The starting design is a 93-residue minibinder that lays two helices against a largely helical face of its target, a DNA replication complex GINS family protein from Nitrososphaerota. All structures and binding outcomes here are computed, not measured in a laboratory.

Target sequence: MSQPNPINISFLHTFILQESENEAIQKLDPNFYESLSKYIGDLKNEEYDGVEEKIKNSLLSMVTDIASLLLKLRLEKAISTGSDQSTLLDEEKYILDSQKEMEERKGIILSGILSGKTKLLESTTKNQKPQDD

Starting design: DRARRSLRIHSKTDDRAFKLFKLLIEAIKSPDNDDDRRGIKALARRLVEFLSSMAEYAERHGIDDSGLREILDELQKAIEKREERDDDDDDDD

Backbone model:
């Protein structure tokens, strides 16, 4: 499963189940998301009429749902304490770069809750007027 | 908990695949326009790939796969029968 194959529905289905069944982030080819994007784009560009178009759109919907869930699962694992992140792809690392700010904001809110602050959100606004002498 | 999520993914995709099978099998068996039916064969092969993957998962996990294998067999036979008809029609037309 870790070897690059042409993207197809069978691979995606097998891989999402493998990913969901394992604690470790499963290995993907480094160009996986680019290949997946191409596959989805190619499927979207196939033009049919009538019932064939309905069938294509249903297949496309299943593929995009699997793709979304796979990214979500891999990111959830990456956020979990103790997880090995060495198998993350560059696109996933890009997403996780914003996580540090999210964790900081979570810490600020939680600290306010646990210390009994009367206002939790007003103190998080940084764009107060600079004219406060 | 992981096993429960995996089974939920399988169950949801199973429901969607069954609905898609009903559309495909009816379209494949229709004797109408060849141009529309040629597209349907390409789409049907993608569903065969999917159903095969789902049946393998069900077998590995001891889930009843008799319904999946029945529709997989029916779809594969319909594709094969259509391919034989297309070859004969090309020669006779």
């Amino acid at each position: 499963m870790s070897q690059p194959n042409p993207i197809n529905i069978s691979f995606l289905h097998t891989f999402i189940l493998q990913e969901s069944e394992n604690e470790a982030i499963q290995k993907l080819d480094p160009n996986f998301y680019e290949s997946l994007s191409k596959y989805i784009g190619d499927l979207k560009n196939e033009e049919y009429d009538g019932v064939e178009e309905k069938i294509k759109n249903s297949l496309l919907s299943m593929v995009t749902d699997i793709a979304s869930l796979l990214l979500k699962l891999r990111l959830e694992k990456a956020i979990s304490t103790g997880s090995d992140q060495s198998t993350l792809l560059d696109e996933e690392k890009y997403i996780l770069d914003s996580q540090k700010e999210m964790e900081e904001r979570k810490g600020i809110i939680l600290s306010g809750i646990l210390s009994g602050k009367t206002k939790l959100l007003e103190s998080t606004t940084k764009n107060q007027k600079p004219q406060d002498d | 908990d992981r096993a429960r999520r995996s089974l939920r993914i399988h169950s949801k995709t199973d429901d969607r695949a069954f609905k898609l099978f009903k559309l495909l099998i009816e379209a494949i068996k229709s004797p109408d326009n060849d141009d529309d039916r040629r597209g349907i064969k390409a789409l049907a092969r993608r569903l065969v790939e999917f159903l095969s993957s789902m049946a393998e998962y069900a077998e590995r996990h001891g889930i009843d796969d008799s319904g999946l294998r029945e529709i997989l067999d029916e779809l594969q036979k319909a594709i094969e029968k259509r391919e034989e008809r297309d070859d004969d029609d090309d020669d006779d037309d």

The binder's first helix runs from target Glu21 past Leu17 and Met62 to Ile55. Its second helix returns from target Glu52 toward His13. Each step mutates the baseline, meaning the best binder so far.

## Step 1: Arg2, Asp36, Ser53

Binder Arg2 rests on target Glu21, Asn22 and Glu23, Asp36 has no steady partner, and Ser53 hydrogen-bonds to target His13 and Thr14. Do p.Arg2Ile, p.Asp36Ile and p.Ser53Arg improve binding?

No, the prediction is far worse. Ile36 only grazes the target, while Arg53 loses serine's hydrogen bonds and binder Arg5 its salt bridge to target Glu76, possibly explaining the drop.

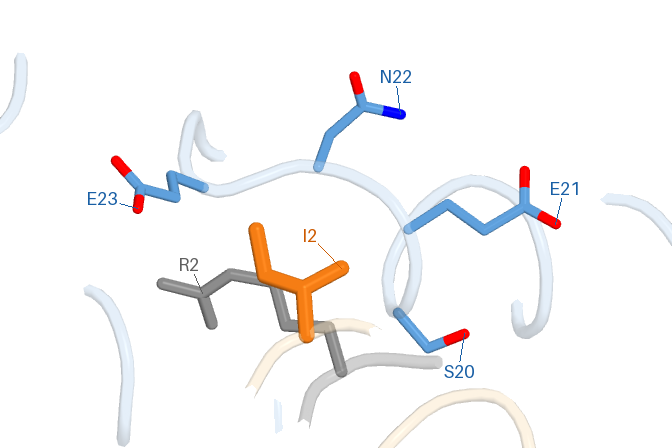
p.Arg2Ile near target Glu21, Asn22 and Glu23, with the old side chain gray, the new orange and target residues blue. Throughout, dashed lines are the polar contacts of just the one model drawn; only those that persist from model to model count as bonds in the text.

## Step 2: Ile9, Arg46

Binder Ile9 nestles among target Ile16, Leu17 and Leu69, and Arg46 forms a salt bridge with target Glu46. True or false: p.Ile9Val with p.Arg46Val weakens binding?

True, predicted binding is much weaker. Val9 keeps the same partners but may fill the space less well, and Val46 gives up the salt bridge for almost no contact.

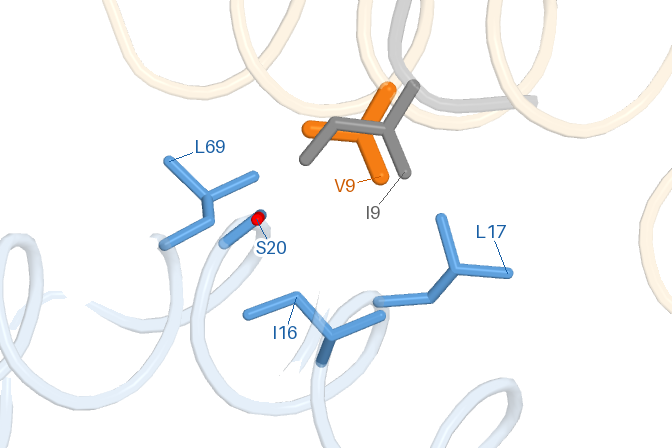
p.Ile9Val among target Ile16, Leu17 and Leu69.

## Step 3: Ile40, Phe50, Ser53

Binder Ile40 meets target Glu52, Phe50 lies against target Ile9, His13 and Met62, and Ser53 bonds to target His13 and Thr14. How do p.Ile40Leu, p.Phe50Leu and p.Ser53Phe affect binding?

It is computed to be far less favorable, with no reliable placement. Losing the well-packed ring at position 50 may contribute.

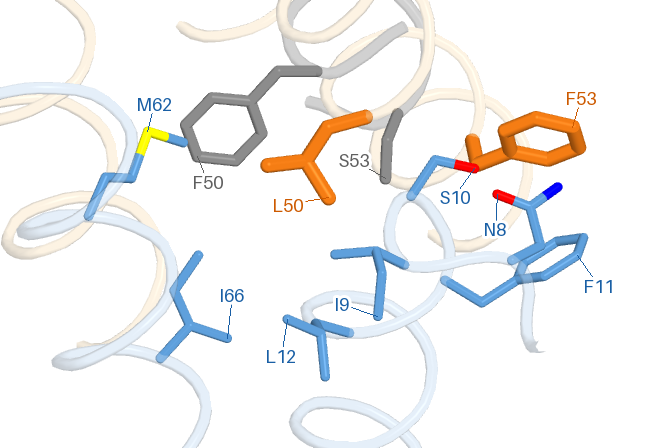
p.Ser53Phe and p.Phe50Leu near target Ile9, Ser10 and Met62.

## Step 4: Arg5, Arg16, Ser53

Binder Arg5 and Arg16 pair with target Glu76 and Asp65 respectively, and Ser53 bonds to target His13 and Thr14. Do p.Arg5Lys, p.Arg16Glu and p.Ser53Pro tighten or loosen binding?

They loosen it greatly in the model. The binder shifts, and Lys5 and Glu16 find no steady partners. Target Asp65 probably repels the glutamate, and proline may distort the helix.

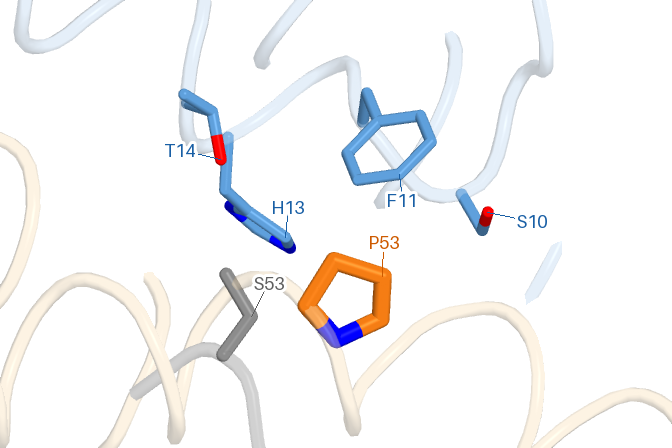
p.Ser53Pro beside target Ser10, His13 and Thr14.

## Step 5: Gly39, Tyr57

Binder Gly39 skims target Tyr48 and Glu52, while Tyr57 leans on target Leu17. Is p.Gly39Arg with p.Tyr57Trp an improvement?

No, it is a large predicted setback. Both side chains grow, but without a dependable bound structure, crowding is only a guess.

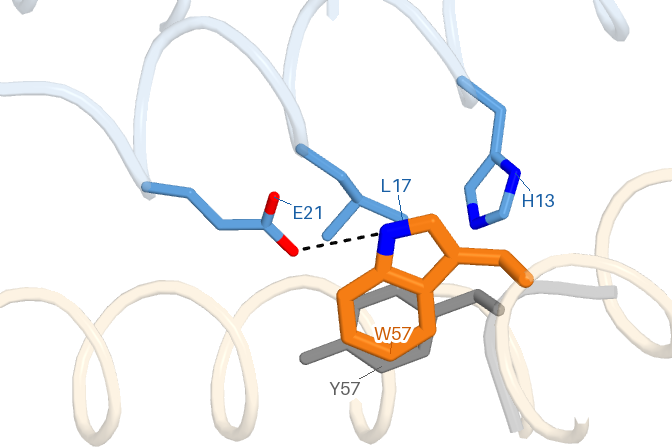
p.Tyr57Trp near target His13, Leu17 and Glu21.

## Step 6: Arg2, Arg46

Binder Arg2 lies along target Glu21 to Glu23, and Arg46 contacts target Glu46 and Leu59. True or false: p.Arg2Gly with p.Arg46Gln weakens binding?

False; predicted binding is tighter, and both mutations enter the baseline. Gly2 makes little contact, but Gln46 settles against target Asn8 and hydrogen-bonds to target Tyr39. The neutral amide may suit these polar neighbors well enough to offset the lost salt bridge.

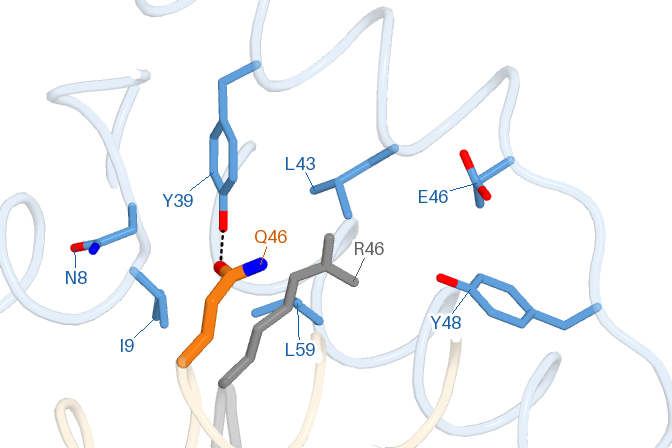
p.Arg46Gln with target Asn8, Tyr39, Glu46 and Leu59.

## Step 7: Arg16, Leu24, Met54

Binder Arg16 bonds to target Ser61 and Asp65, Leu24 covers target Ile55, and Met54 touches target His13. What do p.Arg16His, p.Leu24Glu and p.Met54Gln do to the favorability of binding?

It falls steeply in the prediction. His16 and Gln54 hydrogen-bond to target Asp65 and His13 respectively, but the salt bridge is gone. Glu24 scarcely reaches target Ile55, probably a poor partner for a charge.

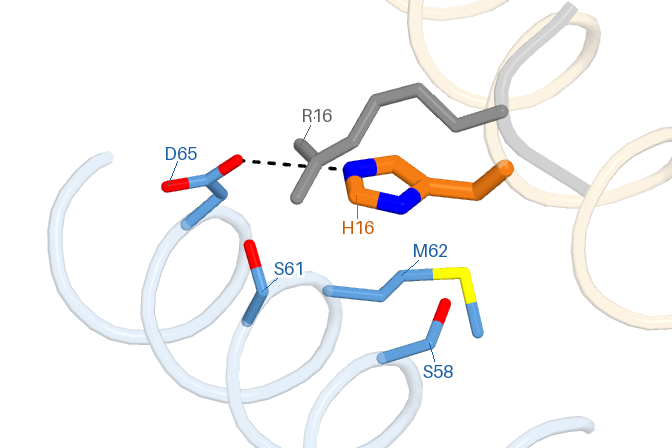
p.Arg16His facing target Ser61, Met62 and Asp65.

## Step 8: Leu20, Glu49

Binder Leu20 presses on target Ile55, and Glu49 hydrogen-bonds to target Asn8. Is binding tightened or loosened by p.Leu20Pro and p.Glu49Ile?

Much loosened, by the look of the prediction, and no convincing complex emerges. Proline lacks the backbone hydrogen a helix relies on, so it may disrupt the first helix.

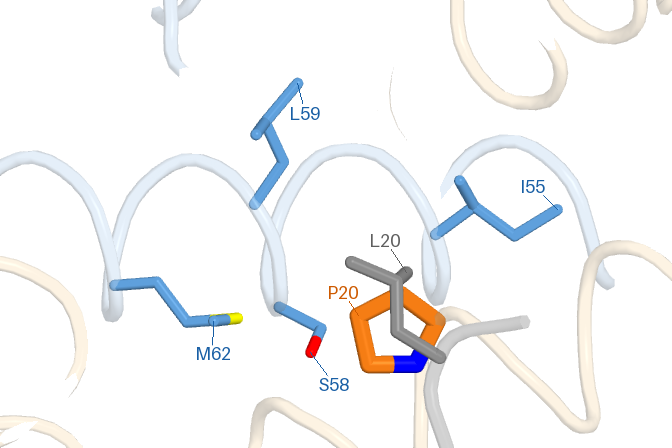
p.Leu20Pro, overlaid on the baseline pose, near target Ile55 and Leu59.

## Step 9: Ala17, Ala27, Gln46

Binder Ala17 brushes target Met62, Ala27 brushes target Val51 and Ile55, and Gln46 bonds to target Tyr39. Do p.Ala17Gly, p.Ala27Ile and p.Gln46Ile improve on the baseline?

No, modelled binding is far worse and the placement uncertain. Glycine may destabilize the helix, and isoleucine cannot replace the amide's hydrogen bond.

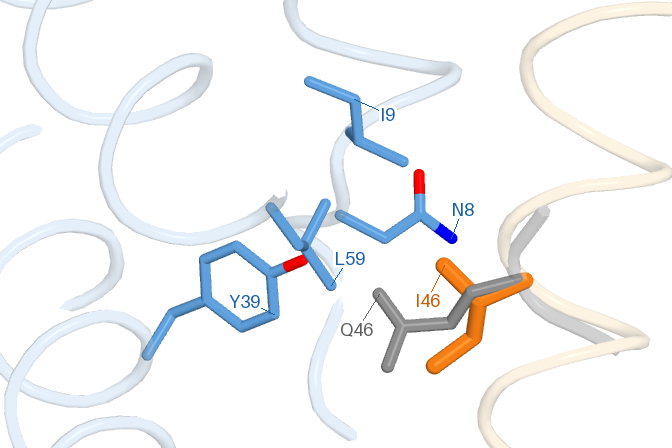
p.Gln46Ile, overlaid on the baseline pose, near target Asn8 and Tyr39.

## Step 10: Ser6, Gln46, Ser53

Binder Ser6, Gln46 and Ser53 hydrogen-bond to target Glu21, Tyr39 and His13 respectively. True or false: p.Ser6Gly, p.Gln46Met and p.Ser53Asp weaken binding?

True, by a wide computed margin. No trustworthy structure shows why, though a floppier helix and the missing amide are plausible causes.

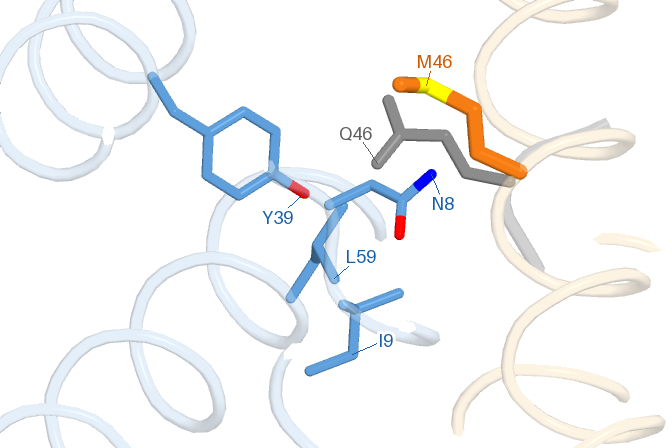
p.Gln46Met, overlaid on the baseline pose, near target Asn8 and Tyr39.

## Step 11: Arg5, Ala17, Ile40

Binder Arg5 rests on target Ser20 and Leu73, Ala17 grazes target Met62, and Ile40 meets target Glu52. How does binding respond to p.Arg5Val, p.Ala17Met and p.Ile40Pro?

Its predicted favorability drops sharply, leaving no clear docking position. Valine may be too short to stand in for arginine, and proline may disturb the backbone beside target Glu52.

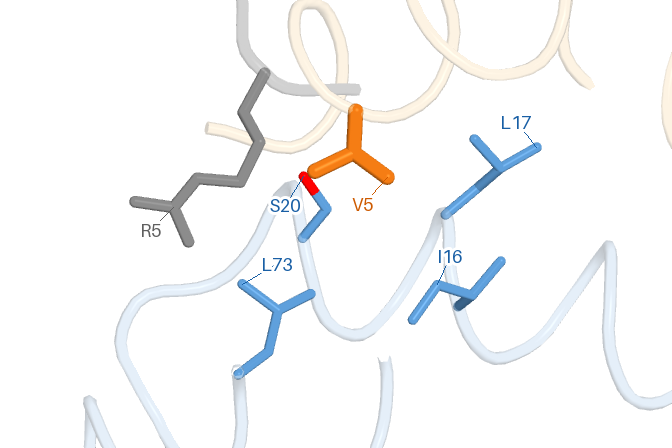
p.Arg5Val, overlaid on the baseline pose, near target Ser20 and Leu73.

## Step 12: Ile9, Arg16

Binder Ile9 sits among target Ile16, Leu17 and Leu69, while Arg16 bonds to target Ser61 and Asp65. Do p.Ile9Met and p.Arg16Tyr tighten or loosen the grip?

The modelled grip is much looser. Met9 keeps its neighbors, and Tyr16 lies against target Ser61 and Met62 without arginine's hydrogen bond or salt bridge. Packing alone seems insufficient there.

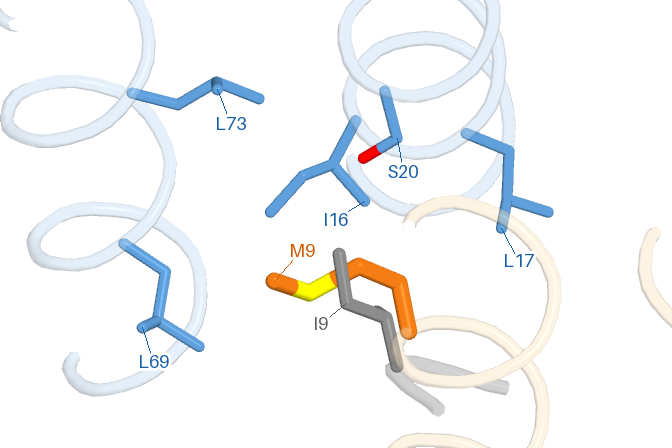
p.Ile9Met among target Ile16, Leu17 and Leu69.

## Step 13: Arg16, Asp36, Tyr57

Binder Arg16 pairs with target Asp65, Asp36 skims target Glu52, and Tyr57 covers target Leu17. Are p.Arg16Gln, p.Asp36Tyr and p.Tyr57Leu an improvement?

No, expected binding is far poorer, with no credible bound arrangement. Neutral glutamine cannot form the salt bridge, which may be part of the cost.

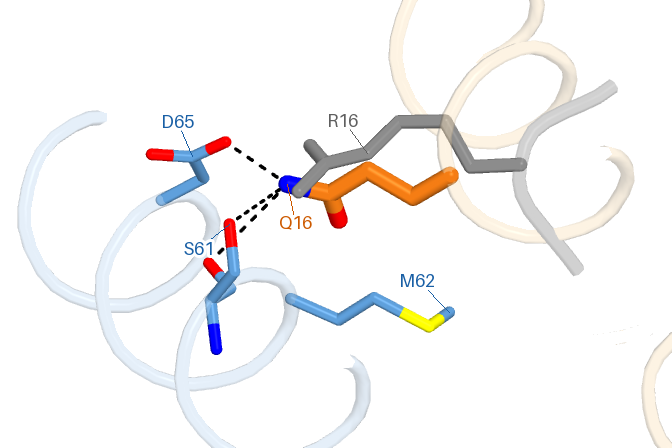
p.Arg16Gln near target Ser61, Met62 and Asp65.

## Step 14: Ala27, Glu49, Phe50

Binder Ala27 grazes target Val51, Glu49 bonds to target Asn8, and Phe50 contacts target Ile9, Ser10, His13 and Met62. True or false: p.Ala27Val, p.Glu49Ser and p.Phe50Ser weaken binding?

True, the predicted loss is large, and the binder cannot be placed reliably. Serine probably leaves the ring's space unfilled.

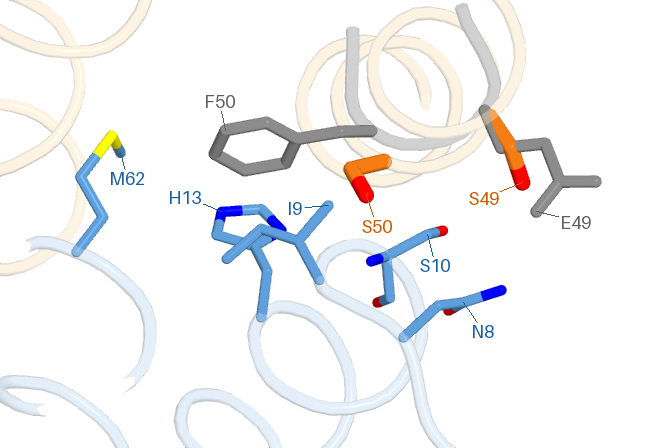
p.Phe50Ser and p.Glu49Ser, overlaid on the baseline pose, near target Asn8, Ile9, His13 and Met62.

## Step 15: Ser6, Leu24, Ser53

Binder Ser6 and Ser53 hydrogen-bond to target Glu21 and His13 respectively, and Leu24 touches target Ile55. How do p.Ser6Ala, p.Leu24Ile and p.Ser53Asp affect the favorability of binding?

It goes far down in the calculation. Ala6 loses the side-chain bond, Ile24 keeps its partner, and Asp53 switches to target Ser10 and Thr14. These modest changes do not readily explain the drop.

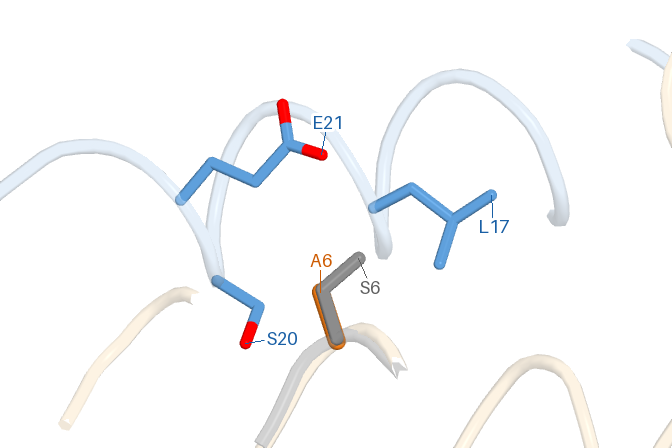
p.Ser6Ala beside target Leu17, Ser20 and Glu21.

## Step 16: Thr13, Gly39, Ser53

Binder Thr13 touches target His13, Ser53 hydrogen-bonds to it, and Gly39 just reaches target Tyr48. With p.Thr13Ile, p.Gly39Leu and p.Ser53Lys, is binding tightened or loosened?

Tightened, the prediction says, and all three join the baseline. Ile13 adds target Ile66, and Leu39 nestles among target Tyr48, Glu52, Ile55 and Lys56. Lys53 makes only light contact, so added hydrophobic packing is the likelier explanation.

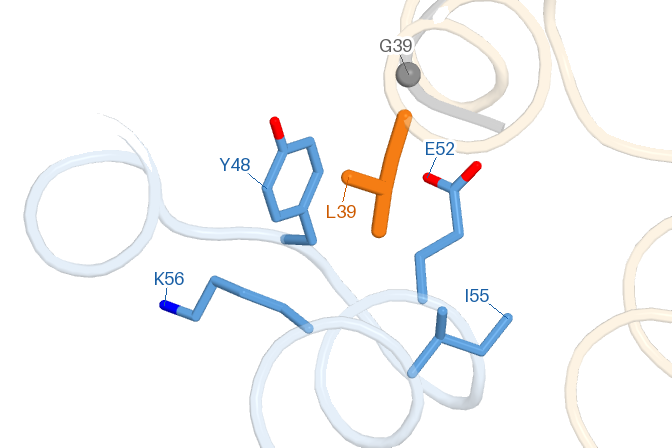
p.Gly39Leu among target Tyr48, Glu52, Ile55 and Lys56.

## Step 17: Ala3, Ser6, Met54

Binder Ala3 has no steady partner, Ser6 bonds to target Glu21, and Met54 rests on target His13. Do p.Ala3Gln, p.Ser6Ala and p.Met54Ile improve binding?

Yes, predicted binding improves, and all three are carried forward. Gln3 brushes target Glu21, Ala6 makes a backbone hydrogen bond to target Ser20, and Ile54 stays on target His13. Binder Tyr57 now bonds to target Glu21, and binder Leu47 reaches target Leu59, suggesting a better overall fit. Since p.Ser6Ala also appears in step 15, the accompanying mutations evidently matter.

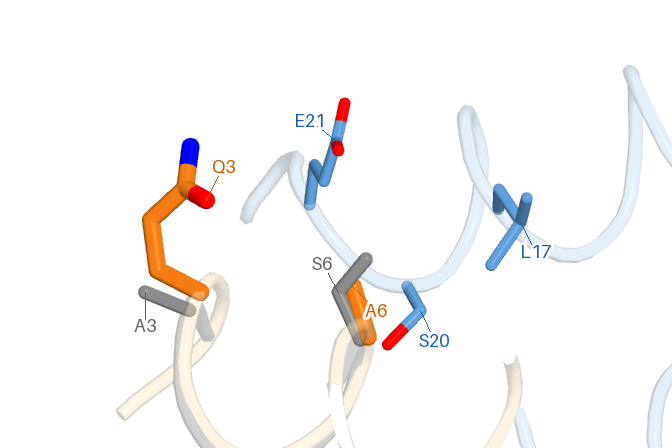
p.Ser6Ala and p.Ala3Gln near target Leu17, Ser20 and Glu21.

## Step 18: Ala17, Leu39, Ile40

Binder Ala17 skims target Met62, Leu39 fills the patch around target Tyr48, and Ile40 has a backbone bond to target Glu52. True or false: p.Ala17Tyr, p.Leu39Trp and p.Ile40Leu weaken binding?

True, modelled binding is much weaker. Tyr17 gains target Ile9 and His13, Trp39 occupies the same patch, and Leu40 reaches target Ile55. Yet backbone bonds to target Glu52 and Ser20 disappear, so the extra bulk may lever the helices out of place.

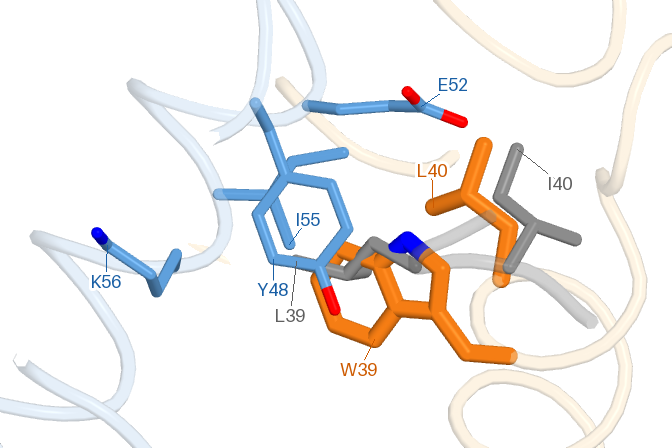
p.Leu39Trp and p.Ile40Leu near target Tyr48, Glu52, Ile55 and Lys56.

## What this target wants

The best design comes from step 17 and is predicted to bind far better than the start. It carries p.Arg2Gly, p.Ala3Gln, p.Ser6Ala, p.Thr13Ile, p.Gly39Leu, p.Arg46Gln, p.Ser53Lys and p.Met54Ile.

Final design: DGQRRALRIHSKIDDRAFKLFKLLIEAIKSPDNDDDRRLIKALARQLVEFLSKIAEYAERHGIDDSGLREILDELQKAIEKREERDDDDDDDD

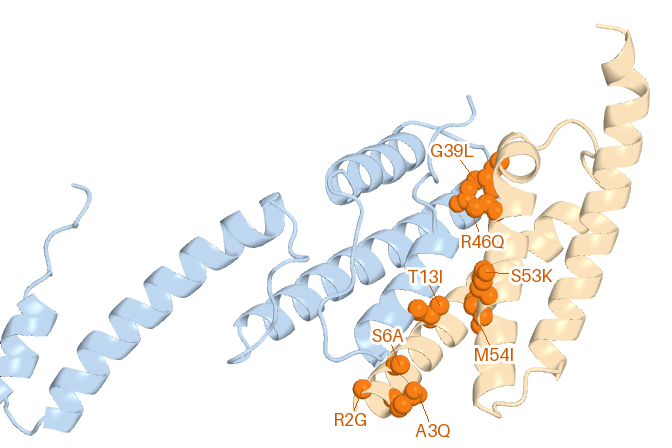
The final complex, with the target pale blue, the binder pale orange and side chains changed from the start as orange spheres.

No mutation is tested alone, so each preference is an inference. The predictions favor a hydrophobic strip on the binder: Ile9 against target Ile16, Leu17 and Leu69; Ile13, Phe50 and Ile54 around target His13; and leucines at 20, 24 and 39 along the target helix bearing Ile55 and Leu59.

Around that strip, they favor specific polar partners: binder Arg16 for target Ser61 and Asp65, Gln46 for target Tyr39, Arg5 for target Ser20, and Tyr57 for target Glu21. The original contacts at binder positions 2 and 53 appear expendable.

The predictions argue against prolines in the binder's helices, replacing Arg16, shrinking Phe50, a charge at 24, a hydrophobic residue at 46, and large aromatics at 17 and 39 together.